The target was a regulatory domain protein from the bacterium Caldicellulosiruptor, and the binder was an antibody Fv, a heavy-chain and a light-chain variable domain. The structures were modelled and the binding effects were predicted by scoring those models; nothing here was measured in a laboratory.

The site joined three pieces of the target. One helical stretch ran from Asp24 through Ile25 and Lys31 to Tyr35 and Arg37. Another carried Ile108, Lys111, Lys112 and Glu115, a greasy spot beside a patch of positive charge. Between them lay a loop from Met88 to Asn92, with Glu91 as its negative charge. Residues are numbered sequentially along each chain as shown, not by an antibody scheme.

Target sequence: MKKIELLKQDMDKVIKEIFMIAIDILGGPKKLVEYKRLTWLASLMEAIFVIYLHNEENKSADEIAEFLGISSQTAKTILQSKPEYAQMKLENSESSEKTHIAGGIAKIAYKKWKEENEKGSMAV

Starting binder, both chains: VH: QVQLQQPGAELVRPGASVKLSCKASGYNFDFHFMNWFKQRPDQGLEWIGRIFPFEGDAHYNQKFKDKAILTVDRSSSTAYMQLSSLTSEDSAVYYCTRNSDPINPFDPLDYWGQGTSVTVSS VL: DVVMTQTPLSLPVSLGDQASISCRSSQTLLDDDGINYLHWYLQKPGQSPKLLIYKASNRASGVPDRFSGSGSGTDFTLKISRVEAEDLGVYFCSQSFTETPTFGGGTKLEIK

Modelled complex:
Amino acid sequence: MKKIELLKQDMDKVIKEIFMIAIDILGGPKKLVEYKRLTWLASLMEAIFVIYLHNEENKSADEIAEFLGISSQTAKTILQSKPEYAQMKLENSESSEKTHIAGGIAKIAYKKWKEENEKGSMAV
Amino acid sequence: QVQLQQPGAELVRPGASVKLSCKASGYNFDFHFMNWFKQRPDQGLEWIGRIFPFEGDAHYNQKFKDKAILTVDRSSSTAYMQLSSLTSEDSAVYYCTRNSDPINPFDPLDYWGQGTSVTVSS
Amino acid sequence: DVVMTQTPLSLPVSLGDQASISCRSSQTLLDDDGINYLHWYLQKPGQSPKLLIYKASNRASGVPDRFSGSGSGTDFTLKISRVEAEDLGVYFCSQSFTETPTFGGGTKLEIK
């Protein structure tokens, strides 16, 4: 019963919660400005949506792409990304690698969010 | 402020194992790689490996893959390294140290523990 | 593994002198975006290493401006414009360009 009630929460609220965890992973607001990582915010939000819809709503890459108005290749790249930390170079990534890196960060943030909810943390 | 606390010394017998600790405070332990180094007086610093605490996955220098096991306890913000089958060649100072930025193992090592001196003698 | 070669091994100086330490890597440490993954550490007697310079030329927090780093690719230099007693110890260069970070053998800065 408790899990069903949590799954009916406002999607935008949950996405914002995961996004704030991702901000902390990137070093917090000051570091985002200092390292000029602000251009990552759009890609990160997109990646979080893709991962949430896939894992919580059981949507395919094609269904996610249609829902969000993004390309199927972008959705597939995010879903296939690996949070492999040894290869991340955030500040110097080319545009083509940005989606893969954002997907990796979003997966870590989503996993942390799931962990907090399973420990009885209130989703707000 | 970031701190990494290590015990000062361990005295162990040949053939035994030892589990070294590194207690972290002052930062988000989950998302910074924790590295371990060996230093002997007549040799430089040797990288043993690193662990990403949130995932618990470790990466090892091939030289140390059969000697060291890296683990973490996230609830206590403590990293561990177990050294097995100890010989006199394992007598050294062992340091824990973190990468400066979250999730990035290619960044510098900005904070170091004080080191644990391991002495292997009969 | 990337071999890091430091020269000299020992550098005797008088207080107030300029000191210069060389570090050479067996492969380039310069990435495609122009970042050099070369760092300098100072280990004072009885202490752990302390980060001094990162990414070739950036001073770490609290490091005096008499320390400067330069170089790119495979050749790097650490300079101390006016050596003070607190600067004595062993200086290491290190690379983090590869998944296996490596350190140079060290340069001992000591008083004549």

That starting design was our first template. Each variant was compared with the template of the moment, and replaced it only if it came out ahead in the prediction.

The first variant was heavy-chain F31Y + P105F. Phe31, in CDR-H1, lay against the target's Ile25, Ile108 and Lys112, while Pro105, in CDR-H3, touched the target's Tyr85 and Ala86. Predicted affinity fell, and the template stayed. The model gave no trustworthy placement for either new side chain. Tyrosine's hydroxyl may have suited the greasy surroundings of position 31 poorly, but with two mutations made together we couldn't assign the loss.

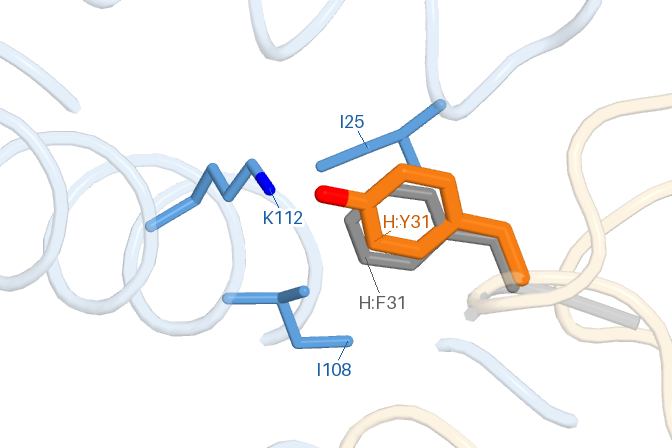
Heavy-chain F31Y near the target's Ile25, Ile108 and Lys112, with the old side chain in gray, the new one in orange and the target's residues in blue. These views use one predicted model apiece and draw its polar contacts as dashes; the description keeps to bonds found in a majority of the models.

Next came light-chain D33N. Asp33, in CDR-L1, sat against the target's Asn92, close to the loop's Glu91. This variant came out ahead in the prediction and became the template. Asn33 now rested against Glu91 itself. A likely reason is charge: asparagine is neutral, so it could approach the target's glutamate without the repulsion an aspartate would feel.

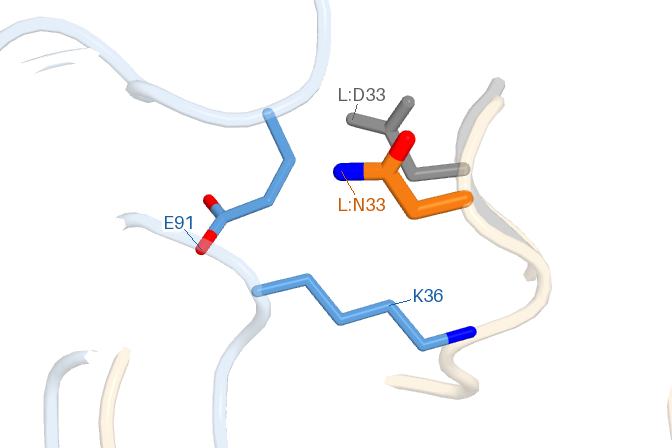
Light-chain D33N, with the target's Lys36 and Glu91.

Heavy-chain E55K changed a charged residue in CDR-H2. Glu55 had formed a salt bridge with the target's Lys111. Predicted affinity fell steeply, so the template was kept, and the modelled interface was no longer dependable. The mutation put a positive charge where a negative one had been paired with a lysine, and repulsion is the probable cause.

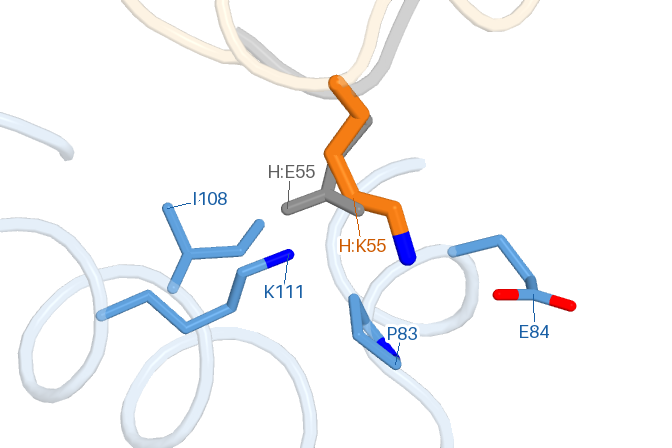
Heavy-chain E55K, with the target's Pro83, Glu84, Ile108 and Lys111.

Heavy-chain F54Y altered the neighbouring CDR-H2 residue. Phe54 was in broad contact with the target's Ile108, Lys111, Lys112 and Glu115. The variant came out far behind in the prediction, and the template did not change. Tyr54 had no reliable pose. The added hydroxyl is polar and may have cost something beside Ile108, although so small a change doesn't obviously account for so large a drop.

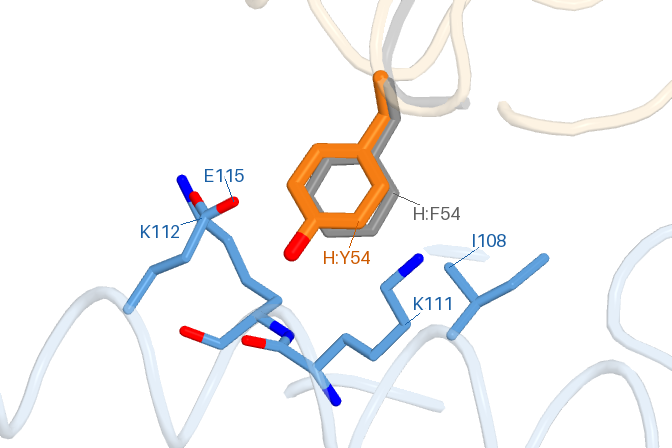
Heavy-chain F54Y, with the target's Ile108, Lys111, Lys112 and Glu115.

Heavy-chain S100A trimmed a small residue in CDR-H3. Ser100 had no lasting contact with the target. Predicted affinity held about level, and we kept the template. Ala100 did show a hydrogen bond to the target's Lys31, but through its backbone. Since the serine side chain had not been doing visible work, its removal plausibly mattered little.

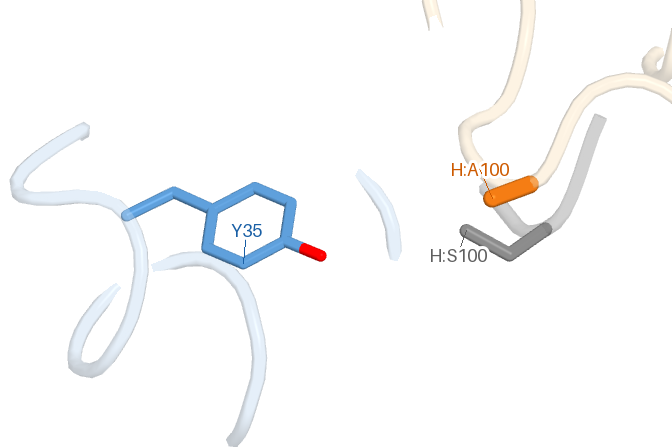
Heavy-chain S100A, with the target's Tyr35.

Heavy-chain F52Y returned to CDR-H2. In this template Phe52 made only a light brush with the target's Gln87 and Ile108. Even so, predicted affinity dropped sharply, and the template stood. The pose of Tyr52 could not be trusted. A hydroxyl near Ile108 may have been unwelcome, but contacts this thin don't explain the size of the fall.

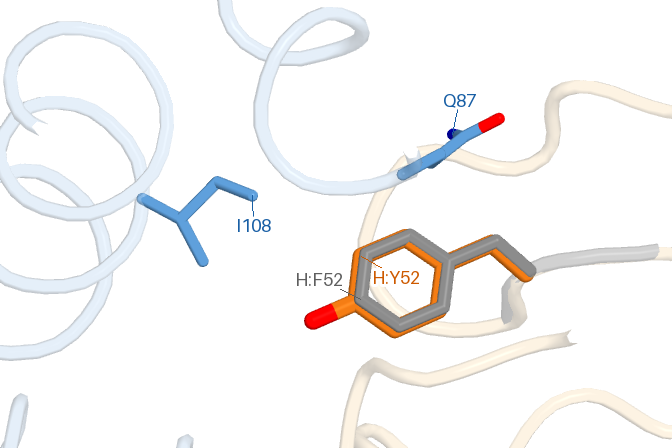
Heavy-chain F52Y, with the target's Gln87 and Ile108.

Heavy-chain F54W tried a larger aromatic at position 54, where Phe54 still covered the target's Ile108, Lys111, Lys112 and Glu115. In the prediction it came out far behind, leaving the template in place. Trp54 was not placed with confidence. Tryptophan is bulkier than phenylalanine, and the space here may not have had room for it.

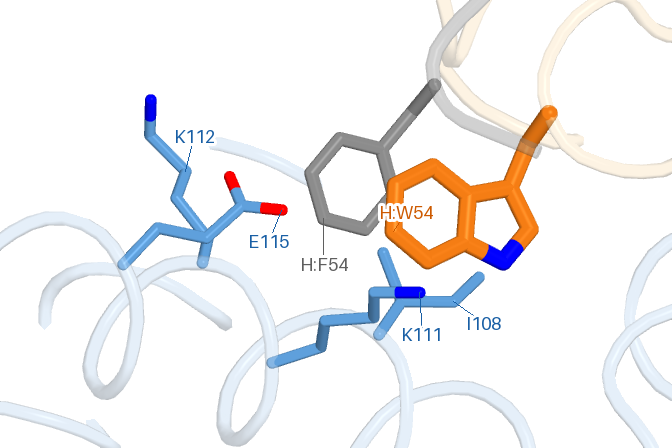
Heavy-chain F54W, with the target's Ile108, Lys111, Lys112 and Glu115.

Heavy-chain F31V put a small, greasy side chain in place of Phe31, which was touching the target's Ile25, Ile108 and Lys112. Predicted affinity again fell a long way, and the template was retained. No dependable pose emerged for Val31. Valine is much smaller than phenylalanine, and may have been too short to fill the same space.

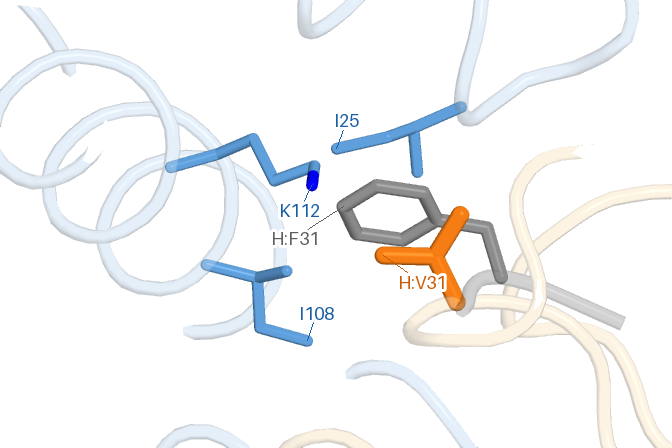
Heavy-chain F31V, with the target's Ile25, Ile108 and Lys112.

Then came a triple variant: heavy-chain A58T + D101S with light-chain D32N. Ala58, in CDR-H2, and Asp32, in CDR-L1, had no steady partner on the target. Asp101, in CDR-H3, had plenty: a salt bridge with the target's Lys31 and a hydrogen bond to its Tyr35. The variant came out ahead in the prediction and became the template.

Ser101 kept only slight contact with Lys31 and Tyr35, Thr58 touched nothing steadily, and Asn32 grazed the target's Asn92 and Glu94. Elsewhere, heavy-chain Ile103 gained the target's Leu90, heavy-chain Asn104 a hydrogen bond to Glu91, and light-chain Glu99 contact with Met88. Heavy-chain Pro102 let go of Ile25, and Phe106 of Lys89. Those gains may have offset the lost salt bridge, but the contacts don't say which mutation helped.

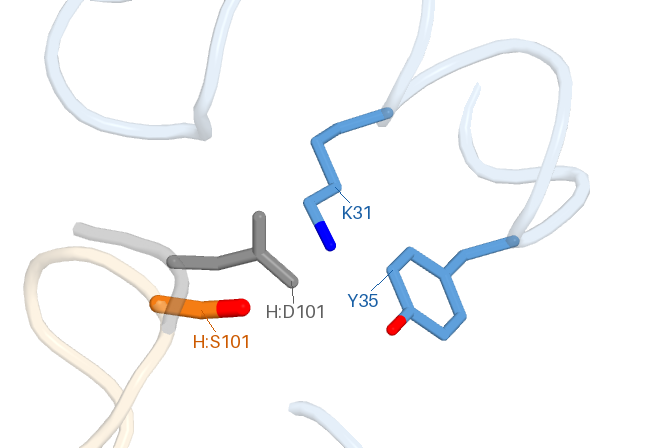
Heavy-chain D101S, with the target's Lys31 and Tyr35.

Another triple followed: heavy-chain D30Y + N104S with light-chain Y37M. Asp30 held a salt bridge with the target's Lys112. Asn104 lay against Leu90 and Glu91, with a hydrogen bond to Glu91, and light-chain Tyr37 also hydrogen-bonded to Glu91. Predicted affinity fell heavily, and the template remained. None of the three new residues was placed reliably. Giving up Asp30's charge opposite a lysine is one plausible cost, but the three changes can't be separated.

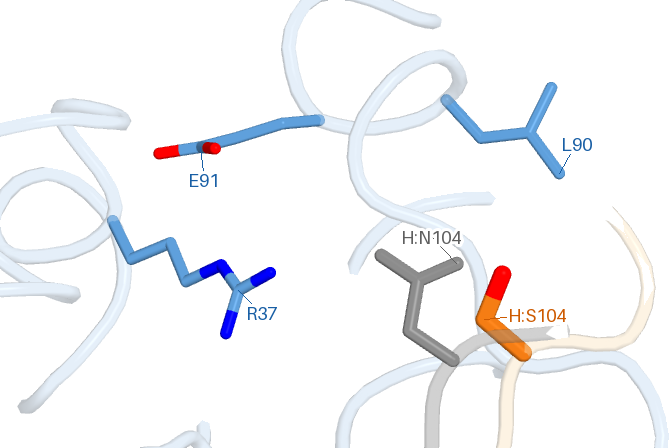
Heavy-chain N104S, with the target's Arg37, Leu90 and Glu91.

Heavy-chain F54D was combined with light-chain D31W + F97N. Phe54 held its place over Ile108, Lys111, Lys112 and Glu115 of the target; light-chain Asp31 sat against Asn92, and Phe97 had no steady contact. The variant came out far behind in the prediction, so the template carried on. All three replacements lacked a credible pose. Aspartate could in principle attract the lysines, but it is a poor partner for Ile108, which may have weighed more; the other two mutations leave that open.

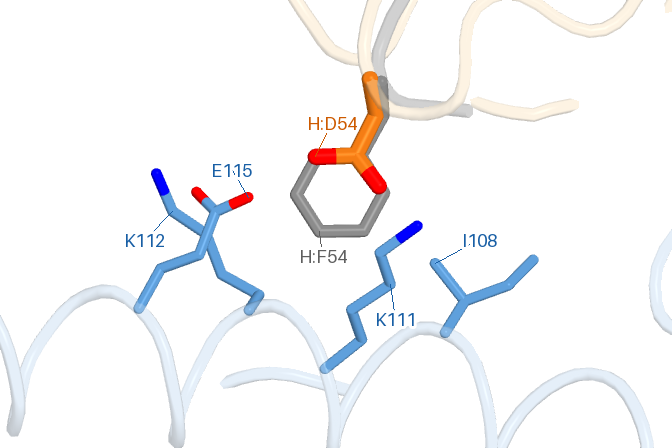
Heavy-chain F54D, with the target's Ile108, Lys111, Lys112 and Glu115.

Heavy-chain F31I + F33L changed two CDR-H1 aromatics to smaller greasy residues. Phe31 touched the target's Ile25, Ile108 and Lys112, and Phe33 its Gln87. Predicted affinity rose, and this pair became the template.

Ile31 kept Ile25 and Lys112, while Leu33 only skimmed Gln87. Nearby, heavy-chain Phe52 now pressed on Ile108, Asp57 hydrogen-bonded to Gln87, and Ser100 used its backbone to reach Lys31. The contacts gained earlier by heavy-chain Ile103 and Asn104 and light-chain Glu99 were lost. Slimmer side chains may have let CDR-H2 settle closer, though we can't divide the credit between the two.

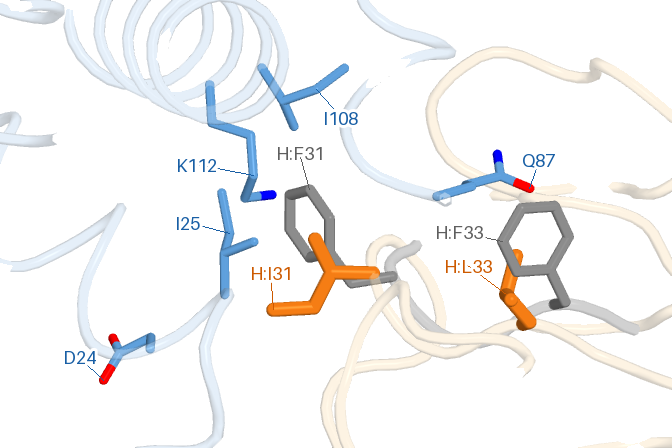
Heavy-chain F31I + F33L, with the target's Asp24, Ile25, Gln87, Ile108 and Lys112.

Heavy-chain F54Y came back, now with heavy-chain D107N and light-chain K55R. Phe54 was against Ile108, Lys111 and Lys112; Asp107, in CDR-H3, made a salt bridge with the target's Arg37; light-chain Lys55 sat near that same arginine, like charge facing like. Predicted affinity plunged, and the template was unchanged. No replacement had a firm pose. Neutralizing Asp107 would remove its attraction to Arg37, a likely penalty, but it was not tested alone.

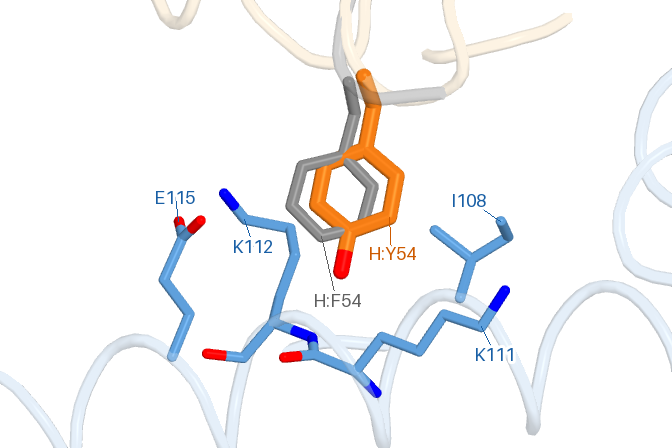
Heavy-chain F54Y, with the target's Ile108, Lys111, Lys112 and Glu115.

Heavy-chain S101T was a single mutation in CDR-H3, where Ser101 had a hydrogen bond to the target's Arg37. The variant came out ahead in the prediction and became the template. Thr101 lay against Lys31 and Tyr35 instead, while light-chain Asn32 lost a backbone hydrogen bond to Asn92. Threonine's extra methyl group probably offered more surface for contact.

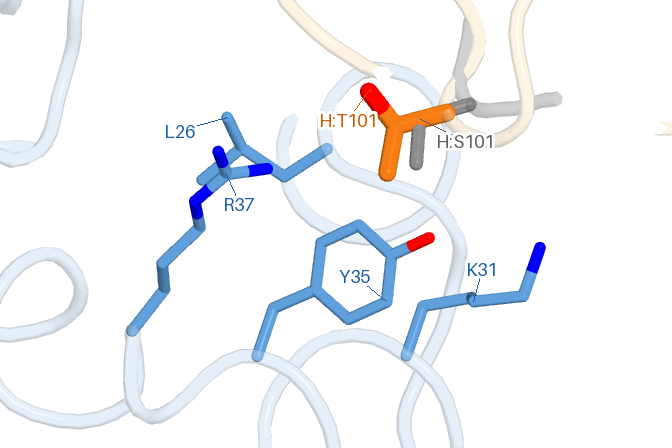
Heavy-chain S101T, with the target's Leu26, Lys31, Tyr35 and Arg37.

Heavy-chain F52I took the ring away from position 52, where Phe52 was now seated on the target's Ile108. Predicted affinity fell, and the template was kept. Ile52 had no steady contact. Phe54 turned from Ile108 towards Glu115, Ile31 lost Lys112, and Asp57 lost its bond to Gln87, though Thr101 gained Leu26 and Gly27. Isoleucine is greasy but smaller and not aromatic, and may not have covered Ile108.

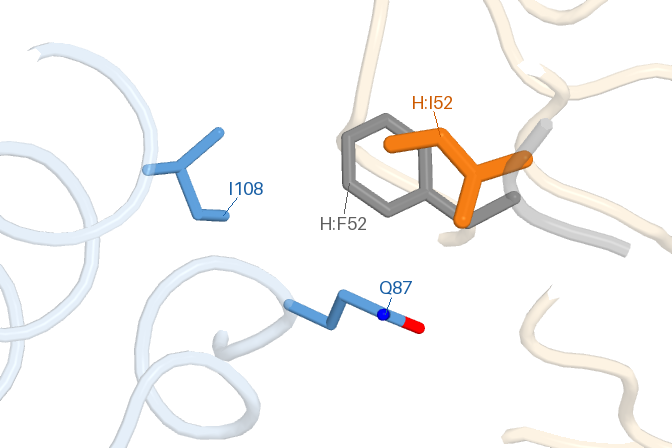
Heavy-chain F52I, with the target's Gln87 and Ile108.

Heavy-chain F54W + N104Y + F106Q worked across two loops. Phe54 held Ile108, Lys111 and Lys112; Asn104 had faint contact with Arg37, Met88 and Leu90; Phe106 covered Met88 and Lys89. The variant came out far behind in the prediction, and the template stayed put. None of the new side chains had a convincing position. Glutamine is a polar substitute for a phenylalanine resting on Met88, a possible cost, but the blame is shared among three mutations.

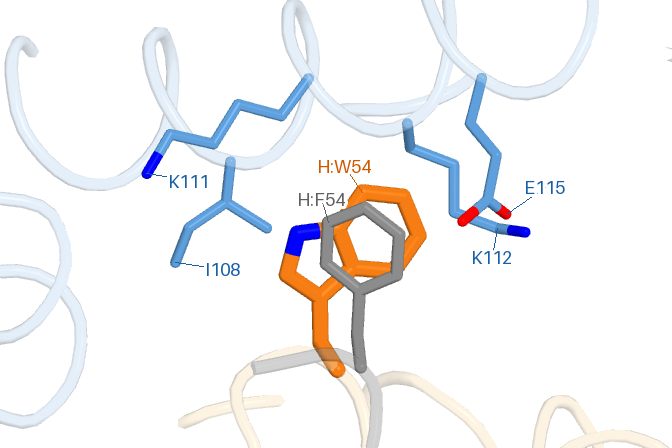
Heavy-chain F54W, with the target's Ile108, Lys111, Lys112 and Glu115.

Heavy-chain F54Q replaced the ring with a polar chain, where Phe54 had again been touching Ile108, Lys111 and Lys112. Predicted affinity fell severely, and the template did not move. Gln54 kept only Lys111. Ile31 lost Asp24 and Ile25, and light-chain Asp31 ended up near Glu91, negative beside negative. Losing the greasy contact with Ile108 is the simplest explanation.

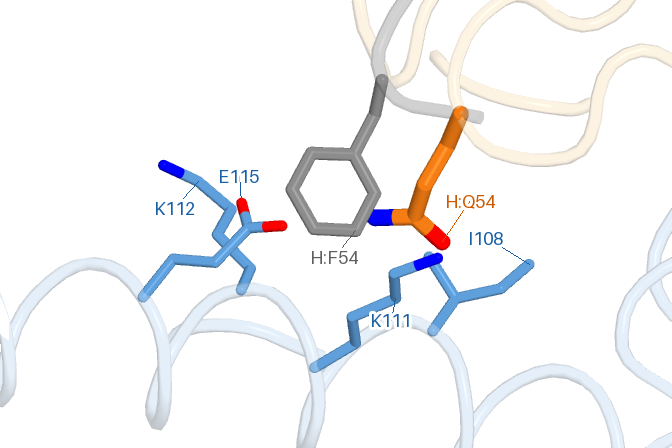
Heavy-chain F54Q, with the target's Ile108, Lys111, Lys112 and Glu115.

The overall best was therefore the template set by S101T. It carried heavy-chain F31I, F33L, A58T and D101T, the last reached by way of serine, plus light-chain D32N and D33N. Its predicted affinity was far above the starting design's.

Final binder, both chains: VH: QVQLQQPGAELVRPGASVKLSCKASGYNFDIHLMNWFKQRPDQGLEWIGRIFPFEGDTHYNQKFKDKAILTVDRSSSTAYMQLSSLTSEDSAVYYCTRNSTPINPFDPLDYWGQGTSVTVSS VL: DVVMTQTPLSLPVSLGDQASISCRSSQTLLDNNGINYLHWYLQKPGQSPKLLIYKASNRASGVPDRFSGSGSGTDFTLKISRVEAEDLGVYFCSQSFTETPTFGGGTKLEIK

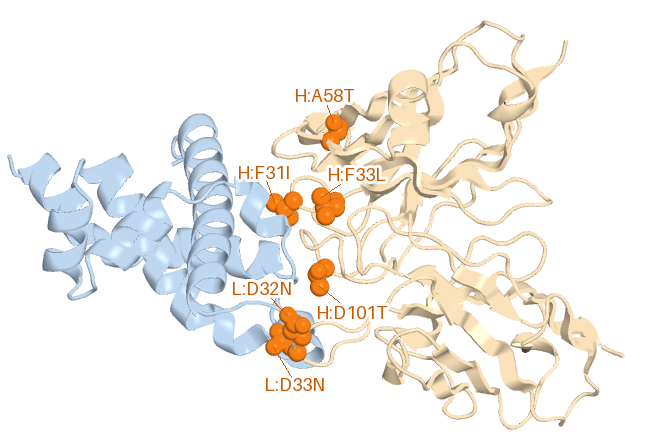
The whole final complex, with the target in pale blue, the binder in pale orange and the side chains that differ from the start as orange spheres.

What did this target want from a binder? Above all, the predictions favored phenylalanine at heavy-chain 54, over Ile108 and the lysines. Tyrosine, tryptophan and glutamine each came out far behind there as single mutations, and aspartate did so in a combination. Phenylalanine was also favored at heavy-chain 52, over both tyrosine and isoleucine. At heavy-chain 31, a greasy side chain of the right size seemed to matter: valine fell far behind, while isoleucine succeeded alongside F33L.

Charge had to match its surroundings. Glu55 opposite Lys111 was best left negative, and reversing it was costly. In the final model Asp30 paired with Lys112, Asp107 with Arg37, and light-chain Lys55 with Glu91; these are sensible to keep, though they were changed only in combinations. Near Glu91, the neutral asparagine at light-chain 33 was favored over aspartate. At heavy-chain 101, threonine was favored over serine, with contacts to Lys31 and Tyr35, while serine's replacement of aspartate was tested only in company.

The things to avoid, then, were polar or oversized replacements for Phe54, loss of the ring at Phe52, and positive charge facing the target's lysines.